# A nanobody against a Lysinibacillus KTSC domain-containing protein

Target sequence: MKSVNFQLDHHNSLEITQINDQLYEMRLSVNGSISIFYLTREQLCTDSRIEAFQDRLSSDLFTDNK

Starting nanobody (VHH): EVQLQASGGGLVQAGGSLRLSCAASGRTSSTLSMAWFRQAPGKEREFVTAISPSGDFTSYTDSVKGRFTISRDNAKNTVYLEMNSLKPEDTAVYYCATIVVLGEVQLDDEEDYDYWGQGTQVTVSS

Predicted starting complex, target first:
Amino acid sequence: MKSVNFQLDHHNSLEITQINDQLYEMRLSVNGSISIFYLTREQLCTDSRIEAFQDRLSSDLFTDNK
Amino acid sequence: EVQLQASGGGLVQAGGSLRLSCAASGRTSSTLSMAWFRQAPGKEREFVTAISPSGDFTSYTDSVKGRFTISRDNAKNTVYLEMNSLKPEDTAVYYCATIVVLGEVQLDDEEDYDYWGQGTQVTVSS
Repeated sequence: MKSVNFQLDHHNSLEITQINDQLYEMRLSVNGSISIFYLTREQLCTDSRIEAFQDRLSSDLFTDNK
Repeated sequence: EVQLQASGGGLVQAGGSLRLSCAASGRTSSTLSMAWFRQAPGKEREFVTAISPSGDFTSYTDSVKGRFTISRDNAKNTVYLEMNSLKPEDTAVYYCATIVVLGEVQLDDEEDYDYWGQGTQVTVSS
């Protein structure tokens, strides 16, 4: 499975993993607490928490889905 | 529709080991995280462990850390629970479950799991 990881600051990170062509797992770590989200590509692309990273998602996850 | 079949339970002496299996069938492409819960007689069902779709993230309740190991084989649509150093308090019916509905989930919250197996009995004698 393909994934990208973003270190947001010293204590917070975000990992997004492609499960299949349509589905993604987002793991958000905030001070060691993990939140799990299962999202479609559309839901991921419109998520405000990752707005600053949309260009990288397009280059690293979405274009490699072929 | 996803069907889950749990197996591998039995009677074992304290300190012994068992390996449980949970085979998924049906629309297995919809399965996301999978988990084991257990229910001892007269108690509420409790979370034991869960594994992400990739297998790279696992979660365990504190009482089983270091003794139990969850794994999955996605080619076989099967999740395993290896139980070592078993104790009498591990005696329970063990249920496997899977998430298929999208959104935010808590892996230890049984209400987030959409399909459940029938369970397999584990009995640990002292």

The site lay mostly on the target's β-strands. The nanobody's CDR3 paired backbone to backbone with target I36 and Y38, while CDR1 also met Y38. CDR2 reached target M1, I19 and a charged patch of E15, E25 and R27. Residues are numbered sequentially along each chain, not by an antibody scheme.

All structures and effects on binding here are a model's predictions, and none was measured. Each mutant was built from and compared with the working design, the best one up to that point.

## The CDR3 strand and its neighbours

The first mutant combined L102Y, G103A and V105T. Binder L102 had rested against target L23 and Y38, G103 had made a backbone hydrogen bond with Y38, and V105 had paired with the I36 backbone while touching I36 and Y38. Owing to these replacements, the complex was predicted to weaken. The model could not place the mutant reliably. A methyl group at 103 or a polar threonine at 105 may have disturbed the strand pairing, though neither was tested alone.

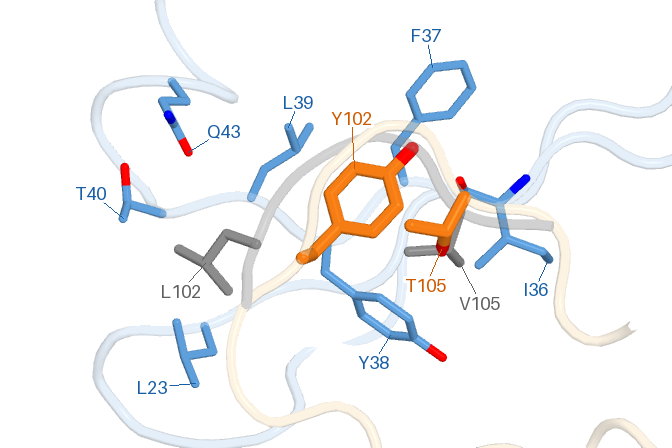
L102Y and V105T overlaid on the earlier pose near target L23, I36 and Y38, with old side chains gray, new ones orange and target residues blue. Only one of the repeated predictions is pictured each time, with dashes for its possible hydrogen bonds; a bond that most other predictions lack is treated as absent in the text.

E104I replaced a binder glutamate that had lain against target F37. The model suggested that this left affinity lower than before. No dependable pose emerged, so contacts could not explain the result. A hydrophobic side chain beside an aromatic ring was apparently not enough.

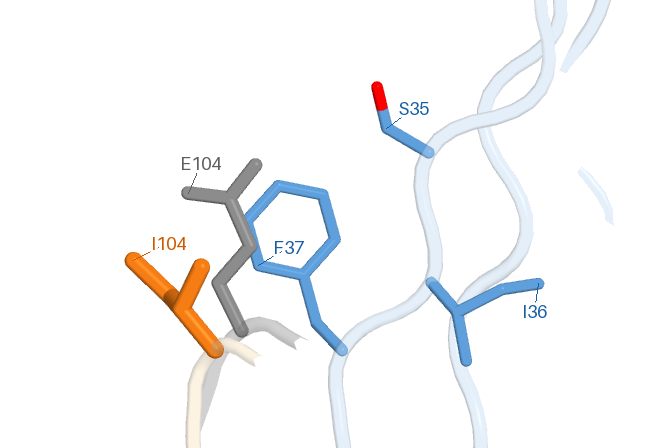
E104I overlaid on the earlier pose, beside target S35, I36 and F37.

Next came S54A, F57L and V105P. Binder S54 had touched target M1, F57 had leaned on R27, and V105 had paired with I36. For the binder carrying all three, predicted association was disfavored relative to the working design. Its position on the target was uncertain. Proline has no backbone NH to offer a neighbouring strand, making V105P a plausible but unproven cause.

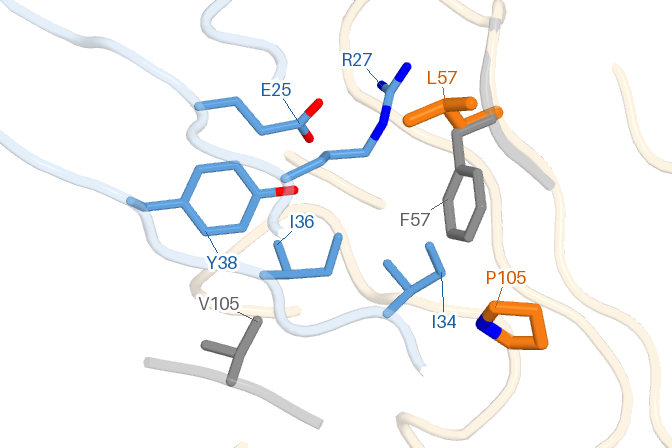
F57L and V105P overlaid on the earlier pose, near target R27, I36 and Y38.

S33Y, F57Y and E104F changed the binder residues that had hydrogen-bonded to target Y38, touched R27 and touched F37, respectively. All told, this mutant was expected to bind more weakly. It too lacked a trustworthy pose. Tyrosine may have been too large for the space serine occupied, but the three effects could not be separated.

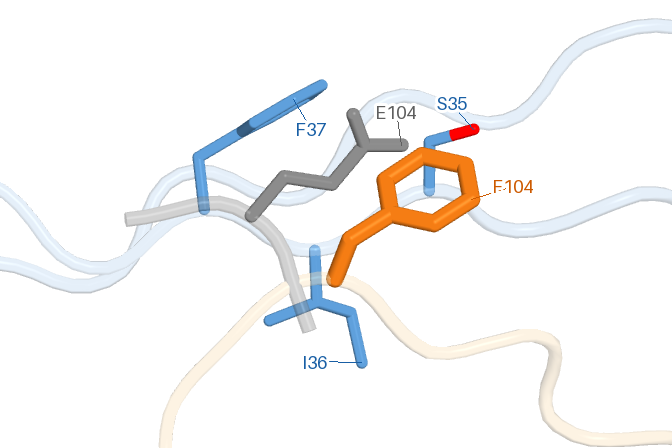
E104F with target S35, I36 and F37.

## CDR1, CDR2 and the charged patch

P53L replaced a CDR2 proline that had sat against target I19 and Y38. Owing to this one replacement, the modelled complex strengthened greatly, and the mutant became the working design. Leucine kept both contacts, and its backbone formed hydrogen bonds with target E25 and Y38. Binder S52 gained a hydrogen bond to E25, S54 moved from M1 to T17, and D56 no longer sat near the like charge of E25. Binder L32 took over the contact with target L23 from L102. Removing the proline ring probably freed a backbone NH and let the loop settle around E25.

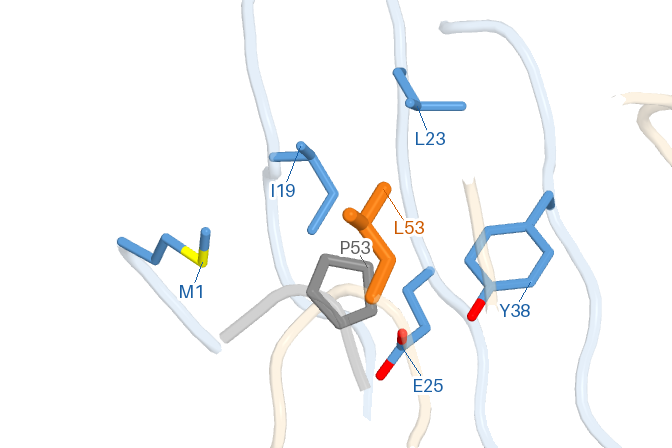
P53L with target I19, L23, E25 and Y38.

On that background came S29F, S33G and F57Y. Binder S29 had made no lasting target contact, S33 had hydrogen-bonded to Y38, and F57 now lay on I34 and I36. The model suggested that the set left affinity about where it was, so it was not kept. F29 stayed clear of the target, G33 only grazed Y38, and Y57 touched R27, I34 and I36. The serine's hydrogen bond seemed dispensable, unless the other replacements compensated for it.

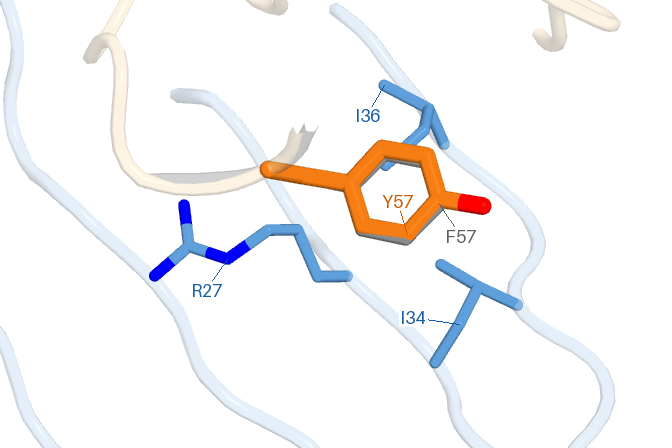
F57Y with target R27, I34 and I36.

D56R reversed the charge of a binder residue that had formed a salt bridge with target R27 while sitting close to the negative E15. For the binder carrying it, computed association was on par with the working design, which stayed unchanged. R56 formed a salt bridge with E15 and touched T17, while binder S54 lost its T17 contact. Trading one ion pair for another probably came out roughly even, despite the relief from repulsion.

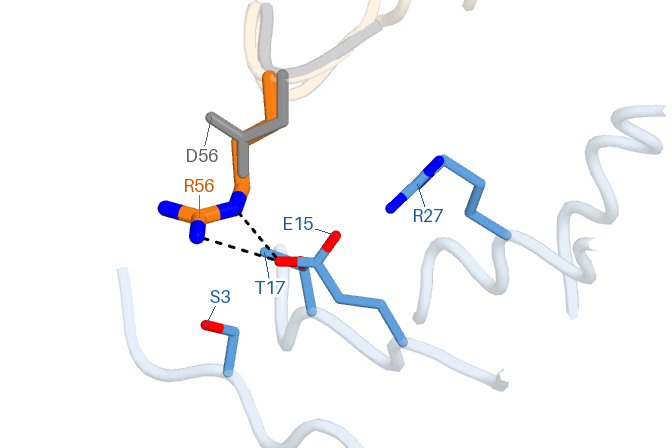
D56R with target S3, E15, T17 and R27.

T31V altered a CDR1 threonine that had no consistent contact with the target. All told, the mutant was predicted to bind about as before and was not carried forward. Valine made no regular contact either, so the extra hydrophobicity presumably had nothing to act on.

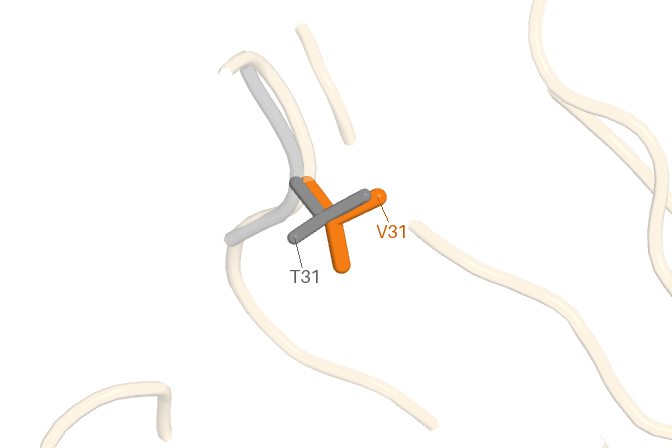
T31V, with no target residue near enough to be drawn.

S54Q lengthened a binder serine that had touched target T17, hydrogen-bonded to E25 and R27, and made a backbone hydrogen bond to E25. Owing to this replacement, the predicted complex weakened sharply. Q54 lay against M1 and I19 instead. Binder S52 and L53 also lost their hydrogen bonds to E25, and D56 was again close to that like charge. Glutamine, although polar, was probably too long for the serine's place and displaced the whole network.

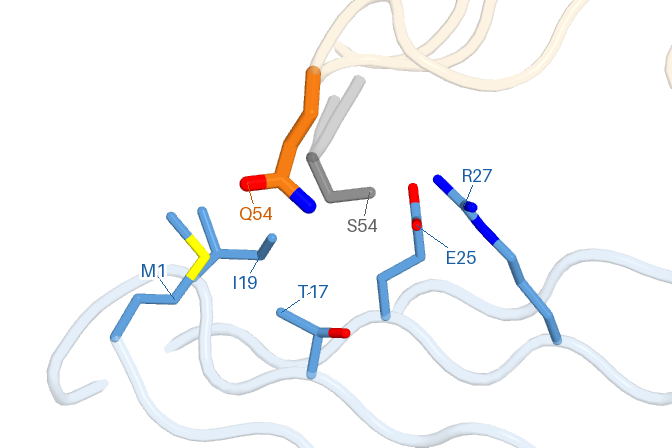
S54Q with target M1, T17, I19, E25 and R27.

S33Q, L53Y and F57E were tried together. Binder S33 had hydrogen-bonded to target Y38, L53 had touched I19 and Y38 with backbone bonds to E25 and Y38, and F57 had covered I34 and I36. The model suggested that they left affinity far lower than before. It found no convincing arrangement. Crowding near Y38 and a new charge against two isoleucines were both possible causes.

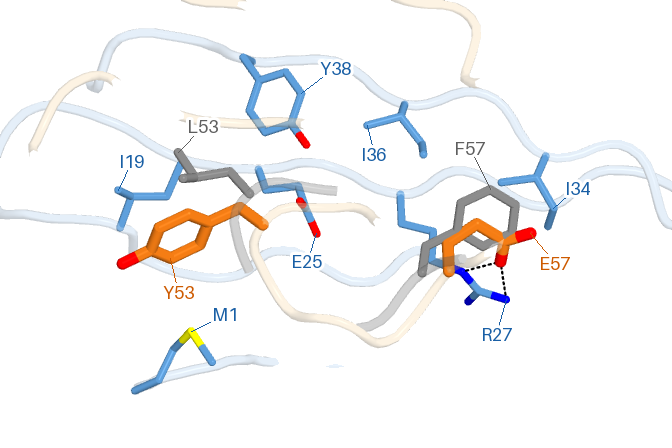
L53Y and F57E with target I19, E25, I34, I36 and Y38.

Another mutant joined S33P and S52V to D56R. Binder S33 and S52 had hydrogen-bonded to target Y38 and E25, respectively, and D56 had paired with R27 near E15. For the binder carrying these, predicted association was favored over the working design, and all three were carried forward. P33 rested on Y38, and V52 on E25 and I36. R56 formed a salt bridge with E15, hydrogen-bonded to S3 and touched T17. Binder L32, S54 and F57 lost their respective contacts with L23, T17 and I36. Since D56R alone had made little difference, the gain probably involved the compact nonpolar side chains at 33 or 52, perhaps acting together with the arginine.

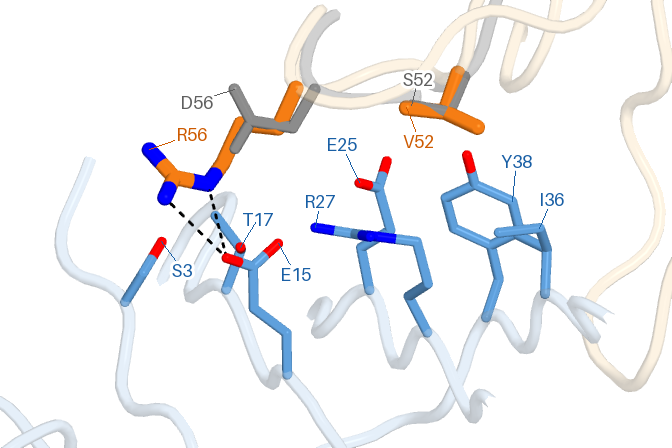
D56R and S52V with target S3, E15, T17, E25 and I36.

## Around target Y38 and the flanking surface

L53Y, S54G and L102N followed. Binder L53 had touched target I19 and Y38, its backbone and S54 had hydrogen-bonded to E25, and L102 had rested on Y38. All told, this mutant was expected to bind much more weakly. No pose was well supported. Losing the serine hydroxyl and two leucine surfaces could have undermined both CDR2 and CDR3, though their shares were unknown.

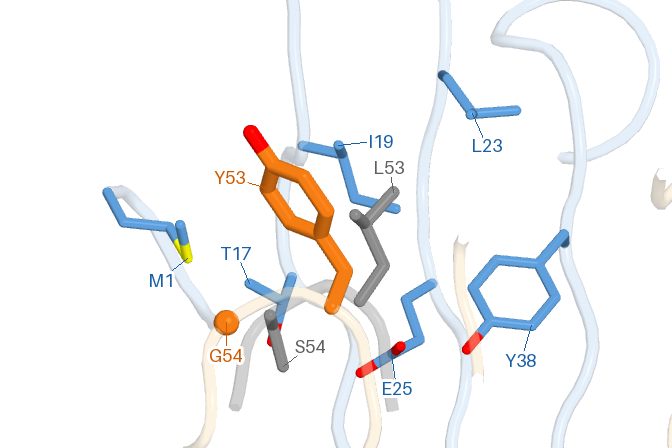
L53Y and S54G with target T17, I19, E25 and Y38.

L32M, P33Y and E104W replaced two binder residues that had lain on target Y38 and one that had lain on F37. Owing to this combination, the computed complex weakened greatly. The model did not settle on a binding mode. As in the earlier mutant with aromatic rings at both 33 and 104, excess bulk was a reasonable guess.

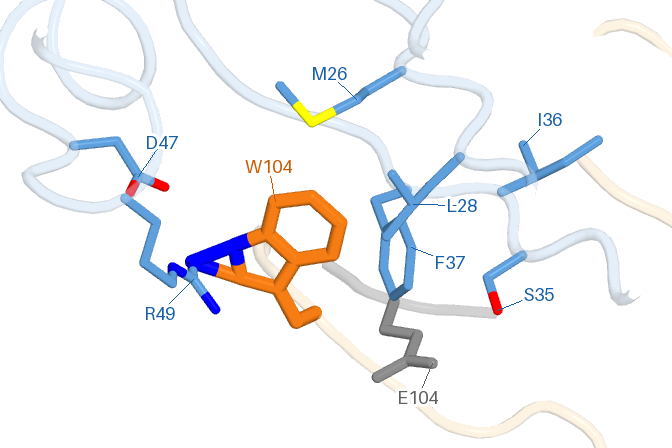
E104W with target I36, F37, D47 and R49.

L32M was then combined with F57Y and L102F. Binder L32 and L102 had both touched target Y38, and F57 had touched R27 and I34. The model suggested that these replacements left affinity lower than before. Yet M32 added a contact with L23, Y57 kept the same partners, and F102 spread over L23, Y38, L39 and T40. The contacts did not explain the decline, and touching more of the target did not guarantee a better fit.

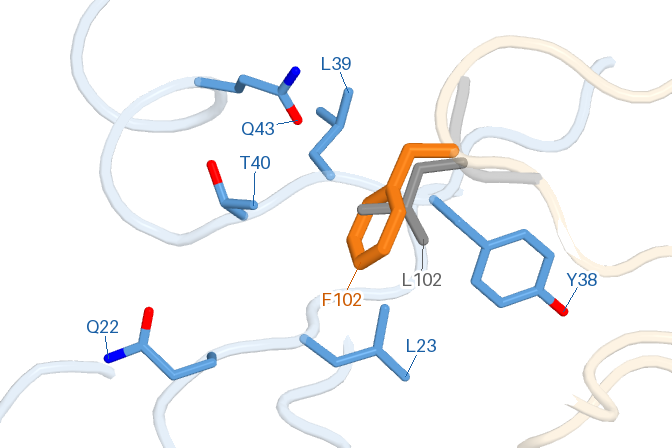
L102F with target L23, Y38, L39 and T40.

F57W enlarged the binder ring that had lain against target R27 and I34. For the binder carrying it, modelled association was comparable to that of the working design, and phenylalanine stayed. Tryptophan touched the same two residues, suggesting that there was room for a larger ring but little for it to gain.

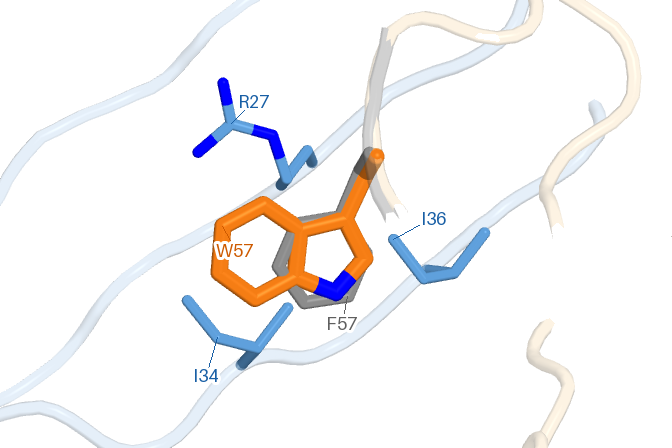
F57W with target R27, I34 and I36.

L32E, S54D and L102P changed two binder leucines that had rested on target Y38 and the serine bonded to E25. All told, the mutant was predicted to bind far more weakly. Its placement was unreliable. Aspartate at 54 would likely repel E25, while a charge at 32 and a proline at 102 could each have spoiled the packing around Y38.

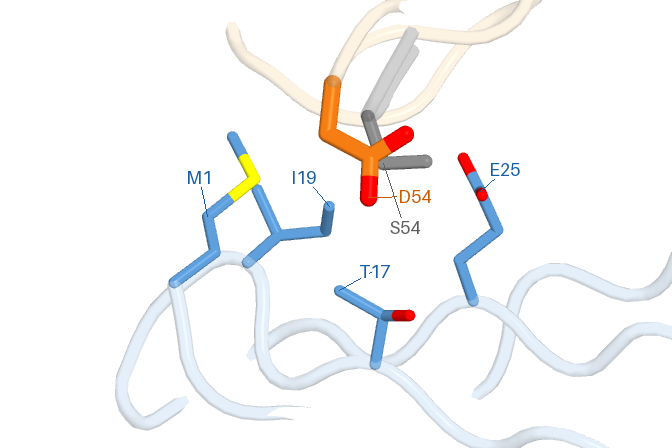
S54D overlaid on the earlier pose, with target M1, T17, I19 and E25.

## What the target asks of a binder

The best design carried S33P, S52V, P53L and D56R. It was predicted to bind far better than the starting nanobody, with moderate confidence in the modelled interface.

Its sequence: EVQLQASGGGLVQAGGSLRLSCAASGRTSSTLPMAWFRQAPGKEREFVTAIVLSGRFTSYTDSVKGRFTISRDNAKNTVYLEMNSLKPEDTAVYYCATIVVLGEVQLDDEEDYDYWGQGTQVTVSS

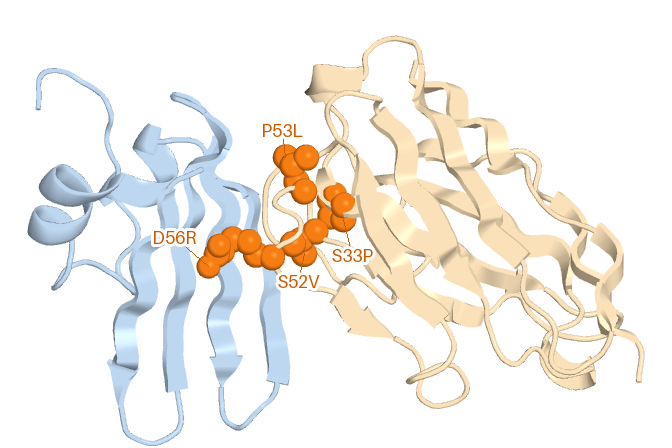
The final complex, with the target pale blue, the binder pale orange and side chains that differ from the start as orange spheres.

The predictions favored surrounding target Y38 with modestly sized nonpolar side chains, here binder L32, P33, L53, L102 and V105. They also favored an intact CDR3 strand, with G103 and V105 pairing with the target backbone, E104 against F37 and L107 against I36.

The clearest evidence concerned CDR2. The model preferred leucine to proline at 53, and the small serine to glutamine at 54, with both positions hydrogen-bonding to target E25. Valine at 52 and arginine at 56, facing target E15, were favored as part of a combination. Position 57 accepted phenylalanine or tryptophan against target R27 and I34, while the replacements at 29 and 31 never engaged the target.

The predictions argued against lengthening residue 54 or putting isoleucine at 104. Less directly, because these came only in combinations, they discouraged large rings at 33, 53, 102 and 104, prolines in the CDR3 strand, and added negative charge near target E25 or the hydrophobic contacts.